# Mutating a nanobody against a bacterial DUF1801 domain-containing protein

Target, a bacterial DUF1801 domain-containing protein: MELTEYLANIPKSRKSRFESIRKRIKILYLKAKESMRYKMPTYEFAEGWVALANQKSYISLYTCSFAHIAEFKDKHGTIKTGRGCINFRDRDEIPLTDLDSVIQSAMEFRH

Starting binder, a 112-residue nanobody (VHH): EVQLVESGGGLVQAGGSLRLSCVASGIDDDDDQLAWYRQPPGNERDWVATIHEDIKGYADSVKGRFTVSRDNAKNTLYLQMNSLEPEDTATYYCWDLDNRIWGQGTLVTVSS

In silico complex, binder last:
């Protein structure tokens, strides 16, 4: 699935929320490459990356490790997380400014 | 070695204007993405504005009031701040994304 088709298939109820996160990533990292590398919108800058997915039950922001997410989870304990992802349920308020540090940590990560 | 030095901070009344400067040295080309951040007293650093070439971006809290610009001949990043509010009180930092270098900061205090 190409990027344009993926974005067009996002449910109307989620489009504004999905786009708010996508636009934040793109403005913070104007030089990032946007692709469908992991079968979802993926943003790469040098060796770092994030990916943004429309899942069945939530919008997921993926990173490569929990280290990028730990401070966000401590501050927003009611928002669900996995080992390297934040899962925004439809009822969650997205604290967009607080995502900046997550995005920065992941995009500027060097192996 | 890259160094960033901010200036232009000070005390200003609400509704006033200031122009911040960030002079960069040691940068070999003009392709870097540069940004302004600010740290309000007792808070974390927040993104304010970014620029790469002629593409600019702003945090919602400053959009329409602040303008970022770059003078490549002078290796200087600017932040024009208009219609200042007390909530804009912070230490302002410039950031070179590509080199991962912060400036030392310049304090802006907006009085009511």
């Amino acid at each position: 699935m190409e990027l344009t088709e993926y974005l067009a298939n996002i449910p109307k109820s989620r489009k504004s929320r999905f786009e708010s996160i996508r636009k934040r990533i793109k403005i913070l990292y104007l030089k990032a490459k946007e692709s469908m590398r992991y079968k979802m919108p993926t943003y790469e800058f040098a060796e770092g990356w994030v990916a943004l997915a429309n899942q069945k039950s939530y919008i997921s922001l993926y990173t490569c490790s929990f280290a990028h997410i730990a401070e966000f989870k401590d501050k927003h304990g009611t928002i669900k997380t996995g080992r390297g992802c934040i899962n925004f349920r439809d009822r969650d308020e997205i604290p967009l400014t607080d995502l900046d540090s997550v995005i920065q940590s992941a995009m500027e990560f060097r192996h | 070695e890259v160094q960033l030095v901010e200036s232009g901070g000070g005390l200003v009344q609400a509704g006033g204007s200031l122009r911040l400067s960030c002079v960069a040295s040691g940068i070999d080309d003009d392709d870097d993405q540069l940004a302004w951040y600010r740290q309000p007293p007792g808070n974390e650093r927040d993104w304010v504005a970014t620029i790469h070439e002629d593409i600019k971006g702003y945090a919602d809290s400053v959009k329409g009031r602040f303008t970022v610009s770059r003078d490549n001949a002078k290796n200087t990043l600017y932040l024009q701040m208009n219609s200042l509010e007390p909530e804009d009180t912070a230490t302002y930092y410039c950031w070179d994304l590509d080199n991962r270098i912060w400036g030392q900061g310049t304090l802006v205090t907006v009085s009511s």

The site on the target ran from a helix carrying Arg24, Ile27 and Leu28 into a loop carrying Tyr29, Leu30 and Lys31. It also took in Phe45 on a strand, the helical residues Gln104 and Glu108, and Arg110 in a loop. Numbering is sequential along each chain and follows no antibody scheme.

In the starting nanobody, CDR1 paired Asp31 with target Lys31, while Gln33 hydrogen-bonded to the target backbone. CDR2 gathered Thr50, His52 and Ile55 around target Leu30. CDR3 supplied Leu97 beside target Tyr29 and Phe45, Asp98 beside target Lys31, and Arg100 beside target Glu108. From the framework, Trp47 lay against the target's Arg24, Ile27 and Leu28, and Tyr37 met its Gln104.

All structures were computed rather than measured, as was every verdict on whether a mutation strengthened, weakened or preserved binding. Mutations were made in the nanobody, and each design was built on, and compared with, the running best.

## Design 1: I55R

I55R was predicted to be beneficial. Ile55 in CDR2 had rested against target Leu30. Arginine kept that contact and added a hydrogen bond to the Leu30 backbone. Its long aliphatic stem can pack while its tip donates hydrogen bonds, which plausibly explains the gain. This design became the running best.

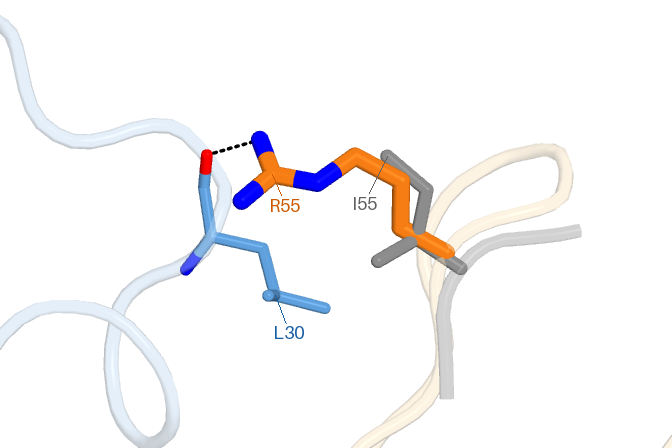
I55R beside target Leu30, with the old side chain in gray, the new one in orange and the target in blue. Only one of the repeated predictions is pictured each time, with dashes for its possible hydrogen bonds; the text follows the consensus of the predictions, so the two can differ.

## Design 2: H52Y+G57Y

H52Y+G57Y was computed to be strongly unfavorable. Tyr52 lay against target Leu30 and Lys31 as histidine had, and Tyr57 reached target Ile27 and Leu30, where glycine had only grazed Ile27. Despite some added packing elsewhere, the binder's Thr50 and Arg55 lost their hold on Leu30, suggesting that the added bulk crowded CDR2.

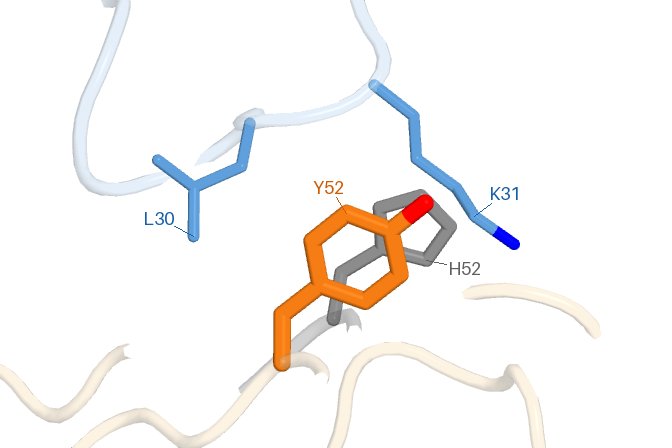
H52Y next to target Leu30 and Lys31.

## Design 3: R55E+G57Y

R55E+G57Y was expected to reduce affinity sharply. No reliable arrangement of the complex emerged, so the new contacts were unknown. A glutamate side chain cannot donate the hydrogen bond that Arg55 had made to the backbone of target Leu30, and tyrosine again filled the space at binder position 57. Either could have been responsible.

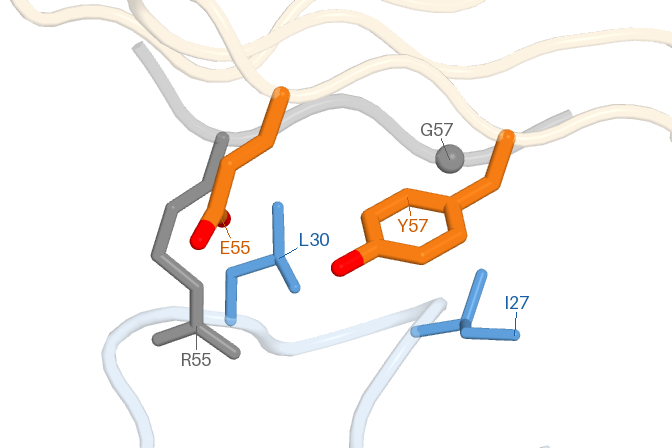
R55E and G57Y with target Ile27 and Leu30.

## Design 4: H52D+K56L

H52D+K56L was predicted to be highly deleterious, and the nanobody could not be placed with confidence. His52 had leaned on target Leu30 and Lys31, whereas binder Lys56 had no consistent partner. A short, charged aspartate would probably cover Leu30 poorly, although the two mutations were not separated.

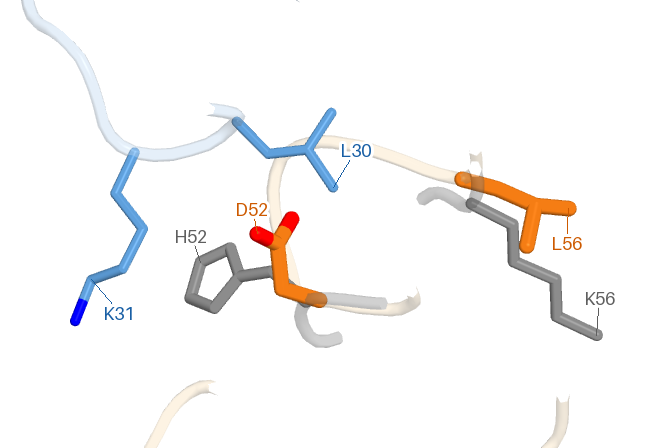
H52D and K56L laid onto the earlier design's pose, near target Leu30 and Lys31.

## Design 5: R55I+L97V

R55I+L97V was expected to enhance affinity. Restoring Ile55 gave up the backbone hydrogen bond to target Leu30 but kept the packing. In CDR3, the shorter Val97 still met target Tyr29 and Phe45 and no longer reached Glu108. Elsewhere, binder Gln33 gained a hydrogen bond to the backbone of target Ile27, Thr50 moved from target Leu30 to Ile27, and binder Asp98 settled against target Lys31.

This new running best differed from the start only by L97V, so valine accounted for the net predicted gain. The smaller side chain may have let its neighbors seat more closely.

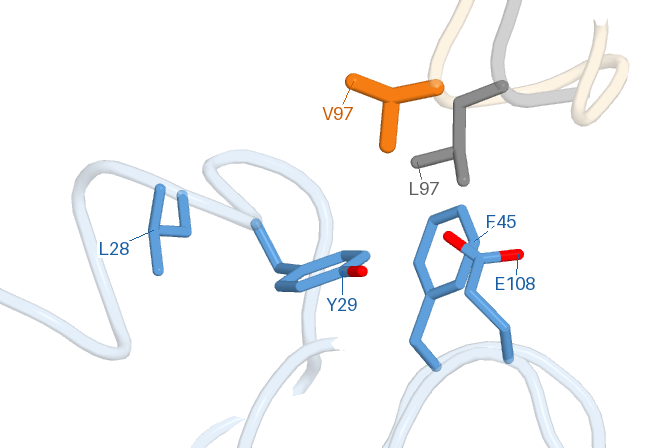
L97V among target Leu28, Tyr29, Phe45 and Glu108.

## Design 6: I55T+D98N

I55T+D98N was computed to be very unfavorable and gave no dependable pose. Binder Asp98 had formed a salt bridge with target Lys31, which neutral asparagine cannot do. Threonine also offered target Leu30 less nonpolar surface than Ile55 had. Both losses may have contributed.

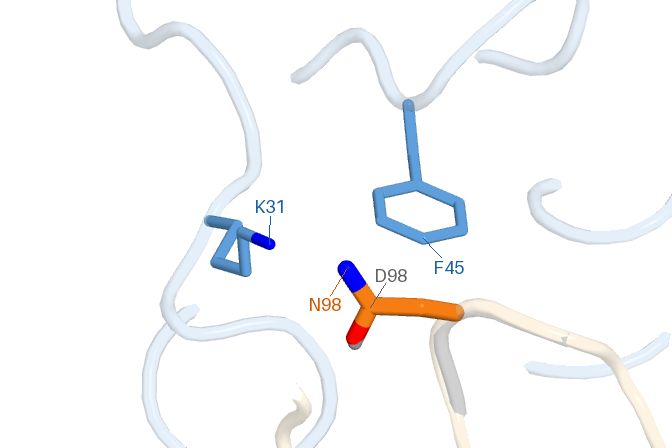
D98N superimposed on the earlier pose, with target Lys31 and Phe45.

## Design 7: R100M

On its own, R100M was predicted to be strongly deleterious. In the running best, Arg100 had made both a salt bridge to target Glu108 and a hydrogen bond to its backbone. Methionine can supply neither, and the binding mode became uncertain. Those polar contacts apparently outweighed any repulsion between Arg100 and the nearby target Arg110.

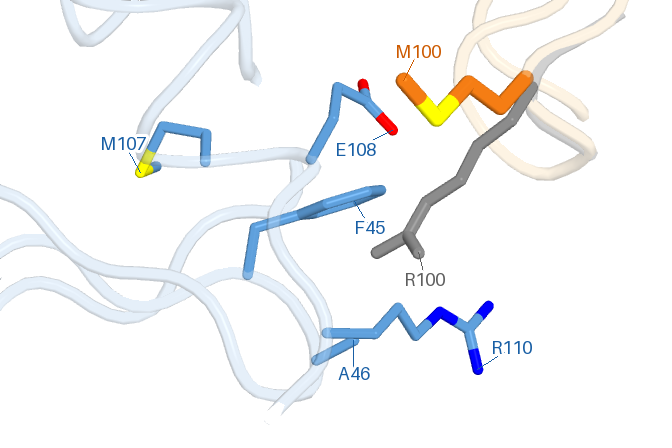
R100M laid onto the earlier pose, among target Phe45, Ala46, Met107, Glu108 and Arg110.

## Design 8: D32N+H52Y

D32N+H52Y was computed to be favorable. Asn32 in CDR1 brushed target Lys31, where aspartate had made no steady contact, and Tyr52 kept histidine's contacts with target Leu30 and Lys31. Binder Arg100 lost its salt bridge to target Glu108, so that bridge seemed dispensable.

The larger ring may have covered the target loop better, but the contacts did not clearly explain the gain, and neither mutation can claim it alone. The result did cast suspicion on G57Y in Design 2. D32N and H52Y joined L97V in the running best.

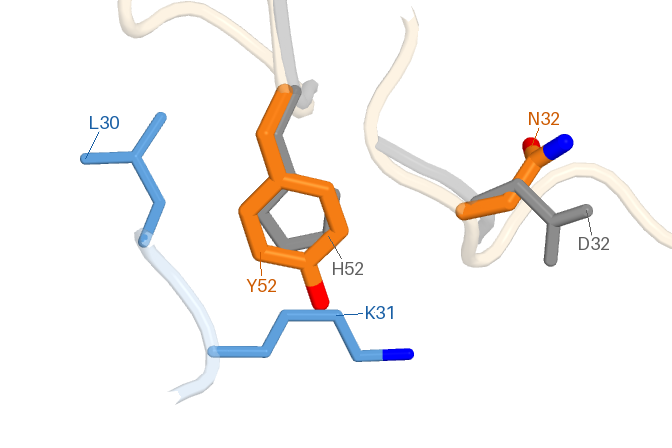
D32N and H52Y beside target Leu30 and Lys31.

## Design 9: G57P

G57P was expected to reduce affinity greatly. Proline pressed against target Ile27, which glycine had scarcely reached, and binder Tyr37 gained a hydrogen bond to target Gln104. However, binder Thr50 lost its own contact with Ile27. Proline may have displaced this neighbor or restricted a backbone that needed glycine's flexibility.

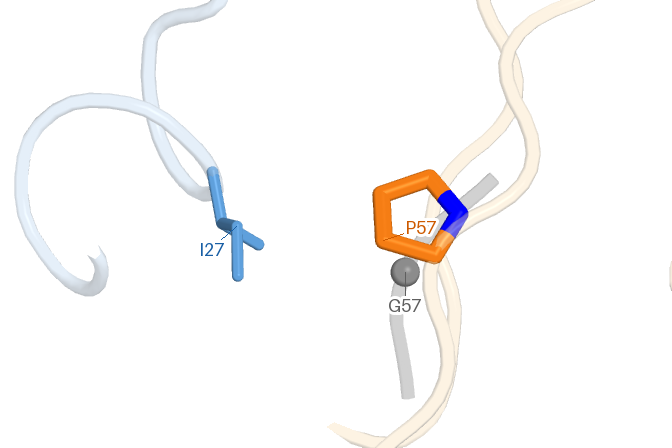
G57P next to target Ile27.

## Design 10: D30S+I55E

D30S+I55E was predicted to be deleterious. Binder position 30 had no consistent target contact as either aspartate or serine, and Glu55 lay against target Leu30 as isoleucine had. The contacts alone offered no explanation, though placing a carboxylate beside a leucine may carry a desolvation cost.

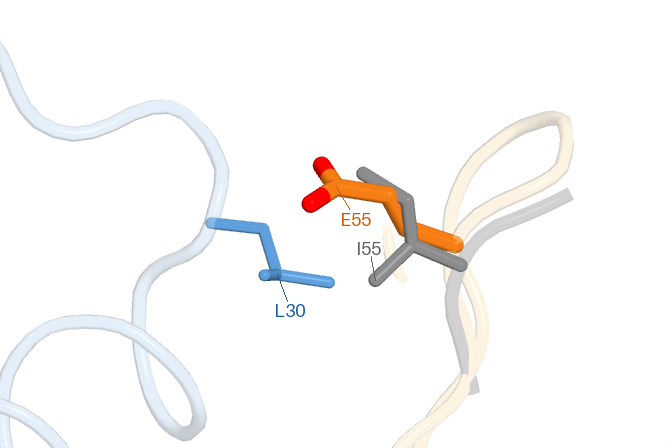
I55E beside target Leu30.

## Design 11: N32D+G57E

N32D+G57E was computed to be highly unfavorable. Returning to Asp32 removed a glancing contact with target Lys31. Glu57 packed against target Ile27, and binder Thr50 again lost that residue. The resemblance to G57P suggested competition for space at Ile27, although the reversion may also have mattered.

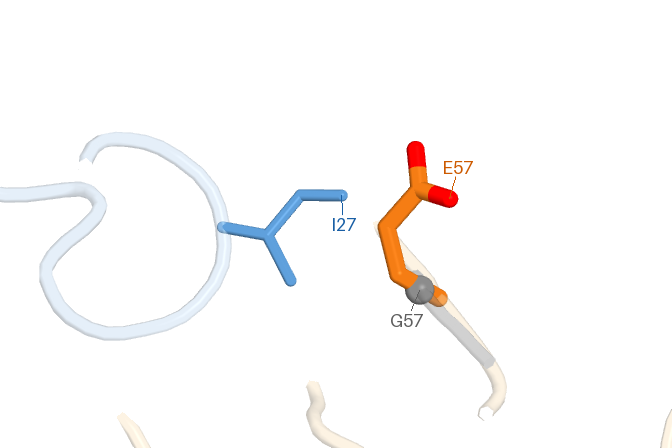
G57E with target Ile27.

## Design 12: G57P+D98A

G57P+D98A was predicted to be severely deleterious, leaving no trustworthy model of the complex. Proline near target Ile27 had already fared badly alone, and alanine also removed the binder carboxylate that paired with target Lys31. The separate cost of D98A could not be read from this design.

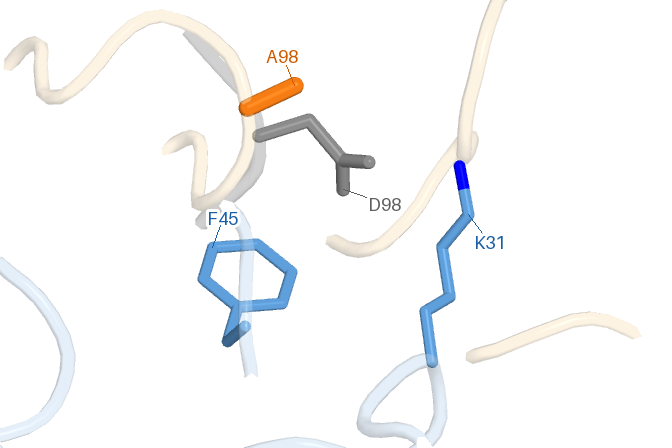
D98A overlaid on the earlier pose, near target Lys31 and Phe45.

## Design 13: K56T

K56T was predicted to be neutral. Lys56 had made no lasting contact, and threonine only skimmed target Ile27, so this CDR2 side chain probably contributed little to the interface. The mutation was not carried forward.

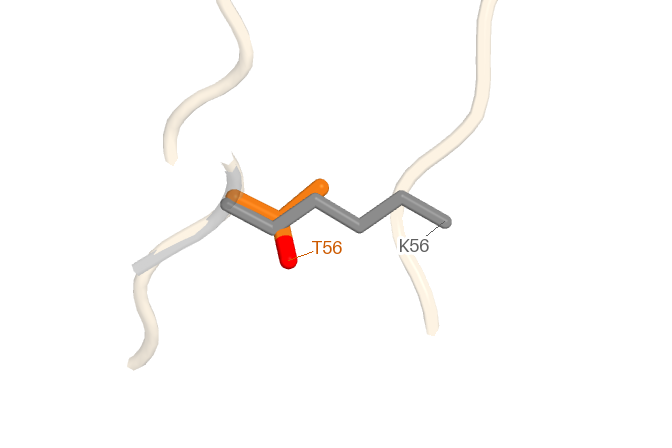
K56T, with no target residue close enough to be drawn.

## Design 14: D31N+D98R

D31N+D98R was expected to reduce affinity substantially, and its pose was unresolved. The binder's Asp31 and Asp98 had each formed a salt bridge with target Lys31. Neutralizing one and reversing the other's charge turned an acidic patch into a basic one, which would likely repel the lysine.

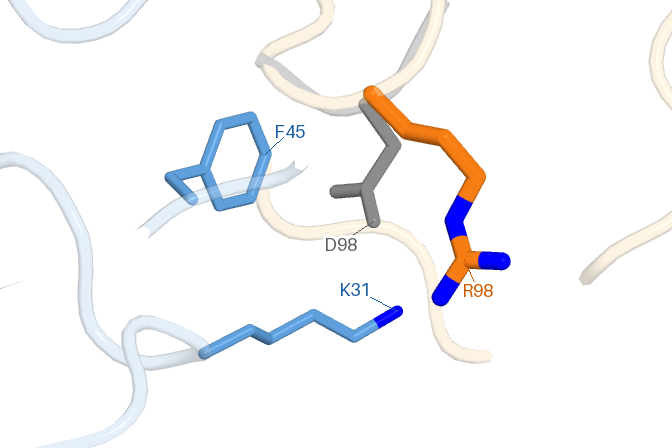
D98R placed on the earlier pose, with target Lys31 and Phe45.

## Design 15: G57A+V97L

G57A+V97L was computed to be strongly unfavorable, with no credible placement on the target. Both mutations added a little bulk, one near target Ile27 and the other near Tyr29 and Phe45. Because Leu97 had been accommodated in the starting nanobody, even a methyl group at position 57 may have been disruptive, but alanine was not tested alone.

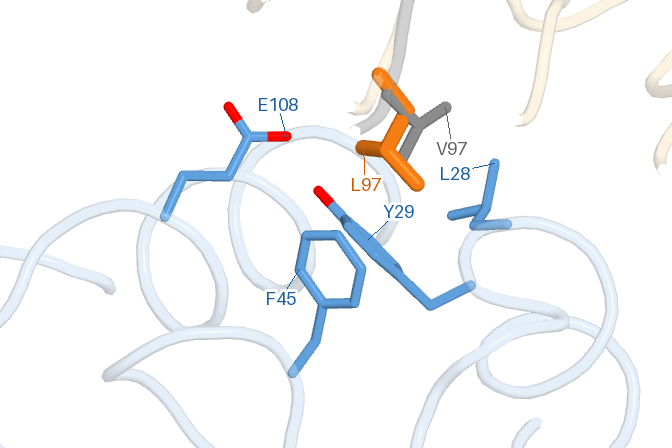
V97L among target Leu28, Tyr29, Phe45 and Glu108.

## Design 16: Y52R

The single mutation Y52R was predicted to be highly deleterious. Arginine kept tyrosine's contact with target Leu30 but not with Lys31. The pose shifted, and binder Asp31 lost its backbone hydrogen bond to Lys31. A positive charge so near the target's lysine plausibly pushed this part of the interface out of position.

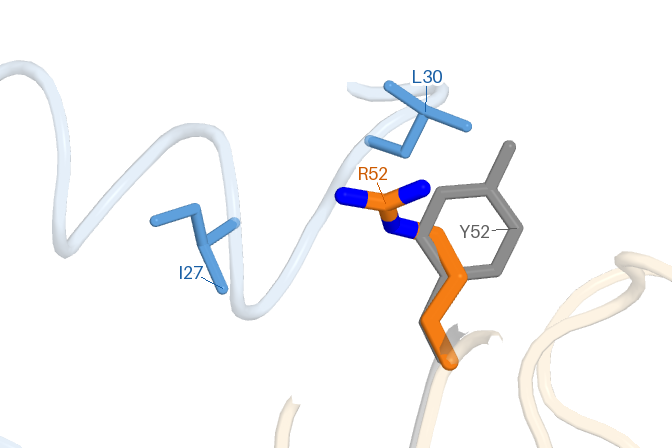
Y52R with target Ile27 and Leu30, the old binder laid onto the new pose.

## Design 17: T50I+W95V

T50I+W95V was expected to reduce affinity markedly, and the complex could not be modelled reliably. Thr50 had sat against target Ile27, and Trp95 against target Glu108. Isoleucine may have been too bulky for the first site, or valine too small to replace the broad indole ring at the second.

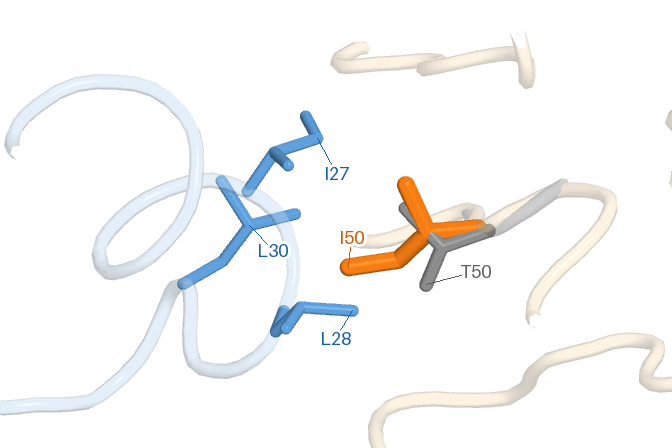
T50I superimposed on the earlier pose, beside target Ile27, Leu28 and Leu30.

## Design 18: G57L+D98P

G57L+D98P was computed to be very unfavorable, and no well-defined pose was found. Leucine added bulk near target Ile27, while proline removed the charge that paired with target Lys31 and probably constrained CDR3. Any of these effects could have disrupted the interface.

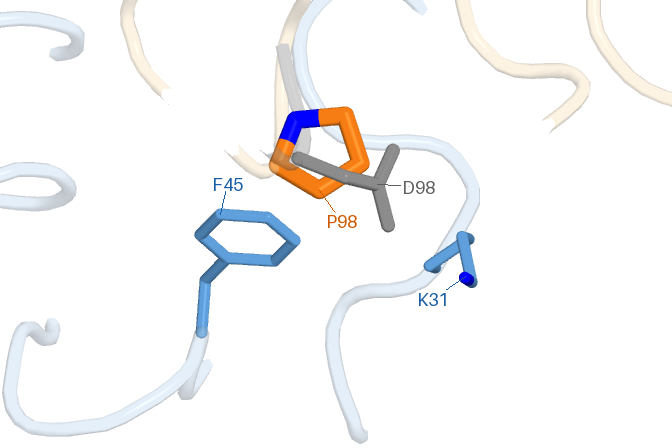
D98P laid onto the earlier pose, near target Lys31 and Phe45.

## Design 19: G57S+V97F

G57S+V97F was predicted to be strongly deleterious. Ser57 touched target Ile27 and hydrogen-bonded to its backbone, and Phe97 kept valine's partners, target Tyr29 and Phe45. Binder Gln33 gained contacts with target Tyr29 and Lys31 but lost its hydrogen bond to Ile27. Binder Thr50 picked up target Leu30, while Trp47 came away from target Arg24. The larger side chains may have unseated the nanobody from the helix, at a cost that the new contacts did not repay.

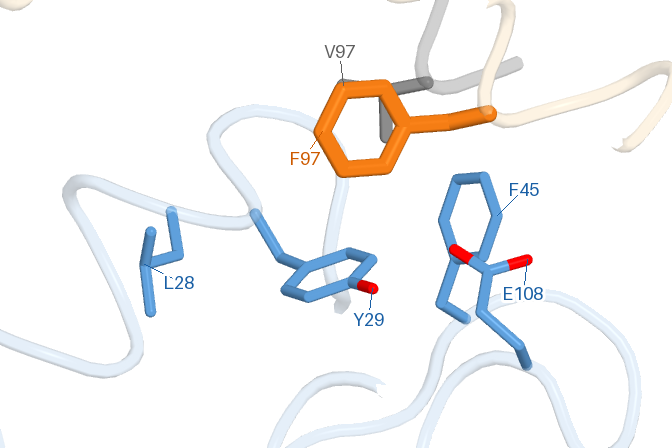
V97F among target Leu28, Tyr29, Phe45 and Glu108.

## The overall best: D32N+H52Y+L97V

Design 8 was the overall best. It was predicted to bind far better than the starting nanobody, and its interface was modelled with moderate confidence.

Its sequence: EVQLVESGGGLVQAGGSLRLSCVASGIDDDDNQLAWYRQPPGNERDWVATIYEDIKGYADSVKGRFTVSRDNAKNTLYLQMNSLEPEDTATYYCWDVDNRIWGQGTLVTVSS

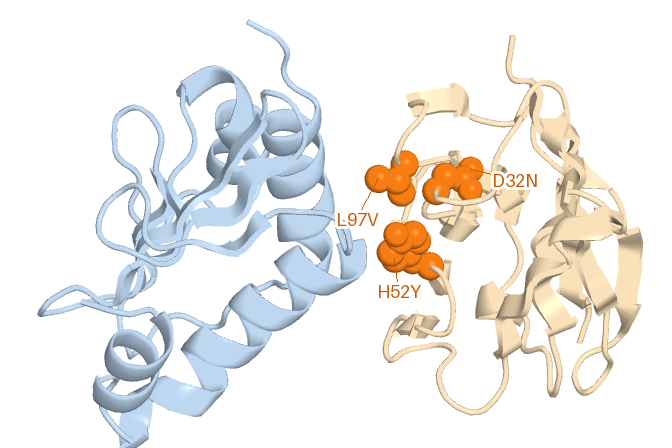
The whole final complex, with the target in pale blue, the nanobody in pale orange and the side chains from D32N+H52Y+L97V as orange spheres.

## What this target wants from a binder

Around target Lys31, the predictions favored acidic side chains at binder positions 31 and 98. Every design that replaced Asp98 fared much worse, although each carried a second mutation. They also favored a ring at position 52 across target Leu30 and Lys31, with tyrosine alongside Asn32 doing best. At position 55, isoleucine and arginine both suited Leu30.

Against target Tyr29 and Phe45, the predictions favored a compact hydrophobic valine at binder position 97. Arg100 was worth keeping, probably for its hydrogen bond to the backbone of target Glu108, against which Trp95 also rested. On the target's Ile27 helix, the best model relied on Gln33 for hydrogen bonds to the backbone and on Trp47 and Thr50 for packing.

The predictions argued against arginine at position 52, against losing the negative charge around target Lys31 and, less certainly, against glutamate at position 55. Most consistently, they favored leaving Gly57 without a side chain. Only proline was tested there alone, but every design that replaced this glycine was computed to be much worse, even when the new residue made contacts of its own.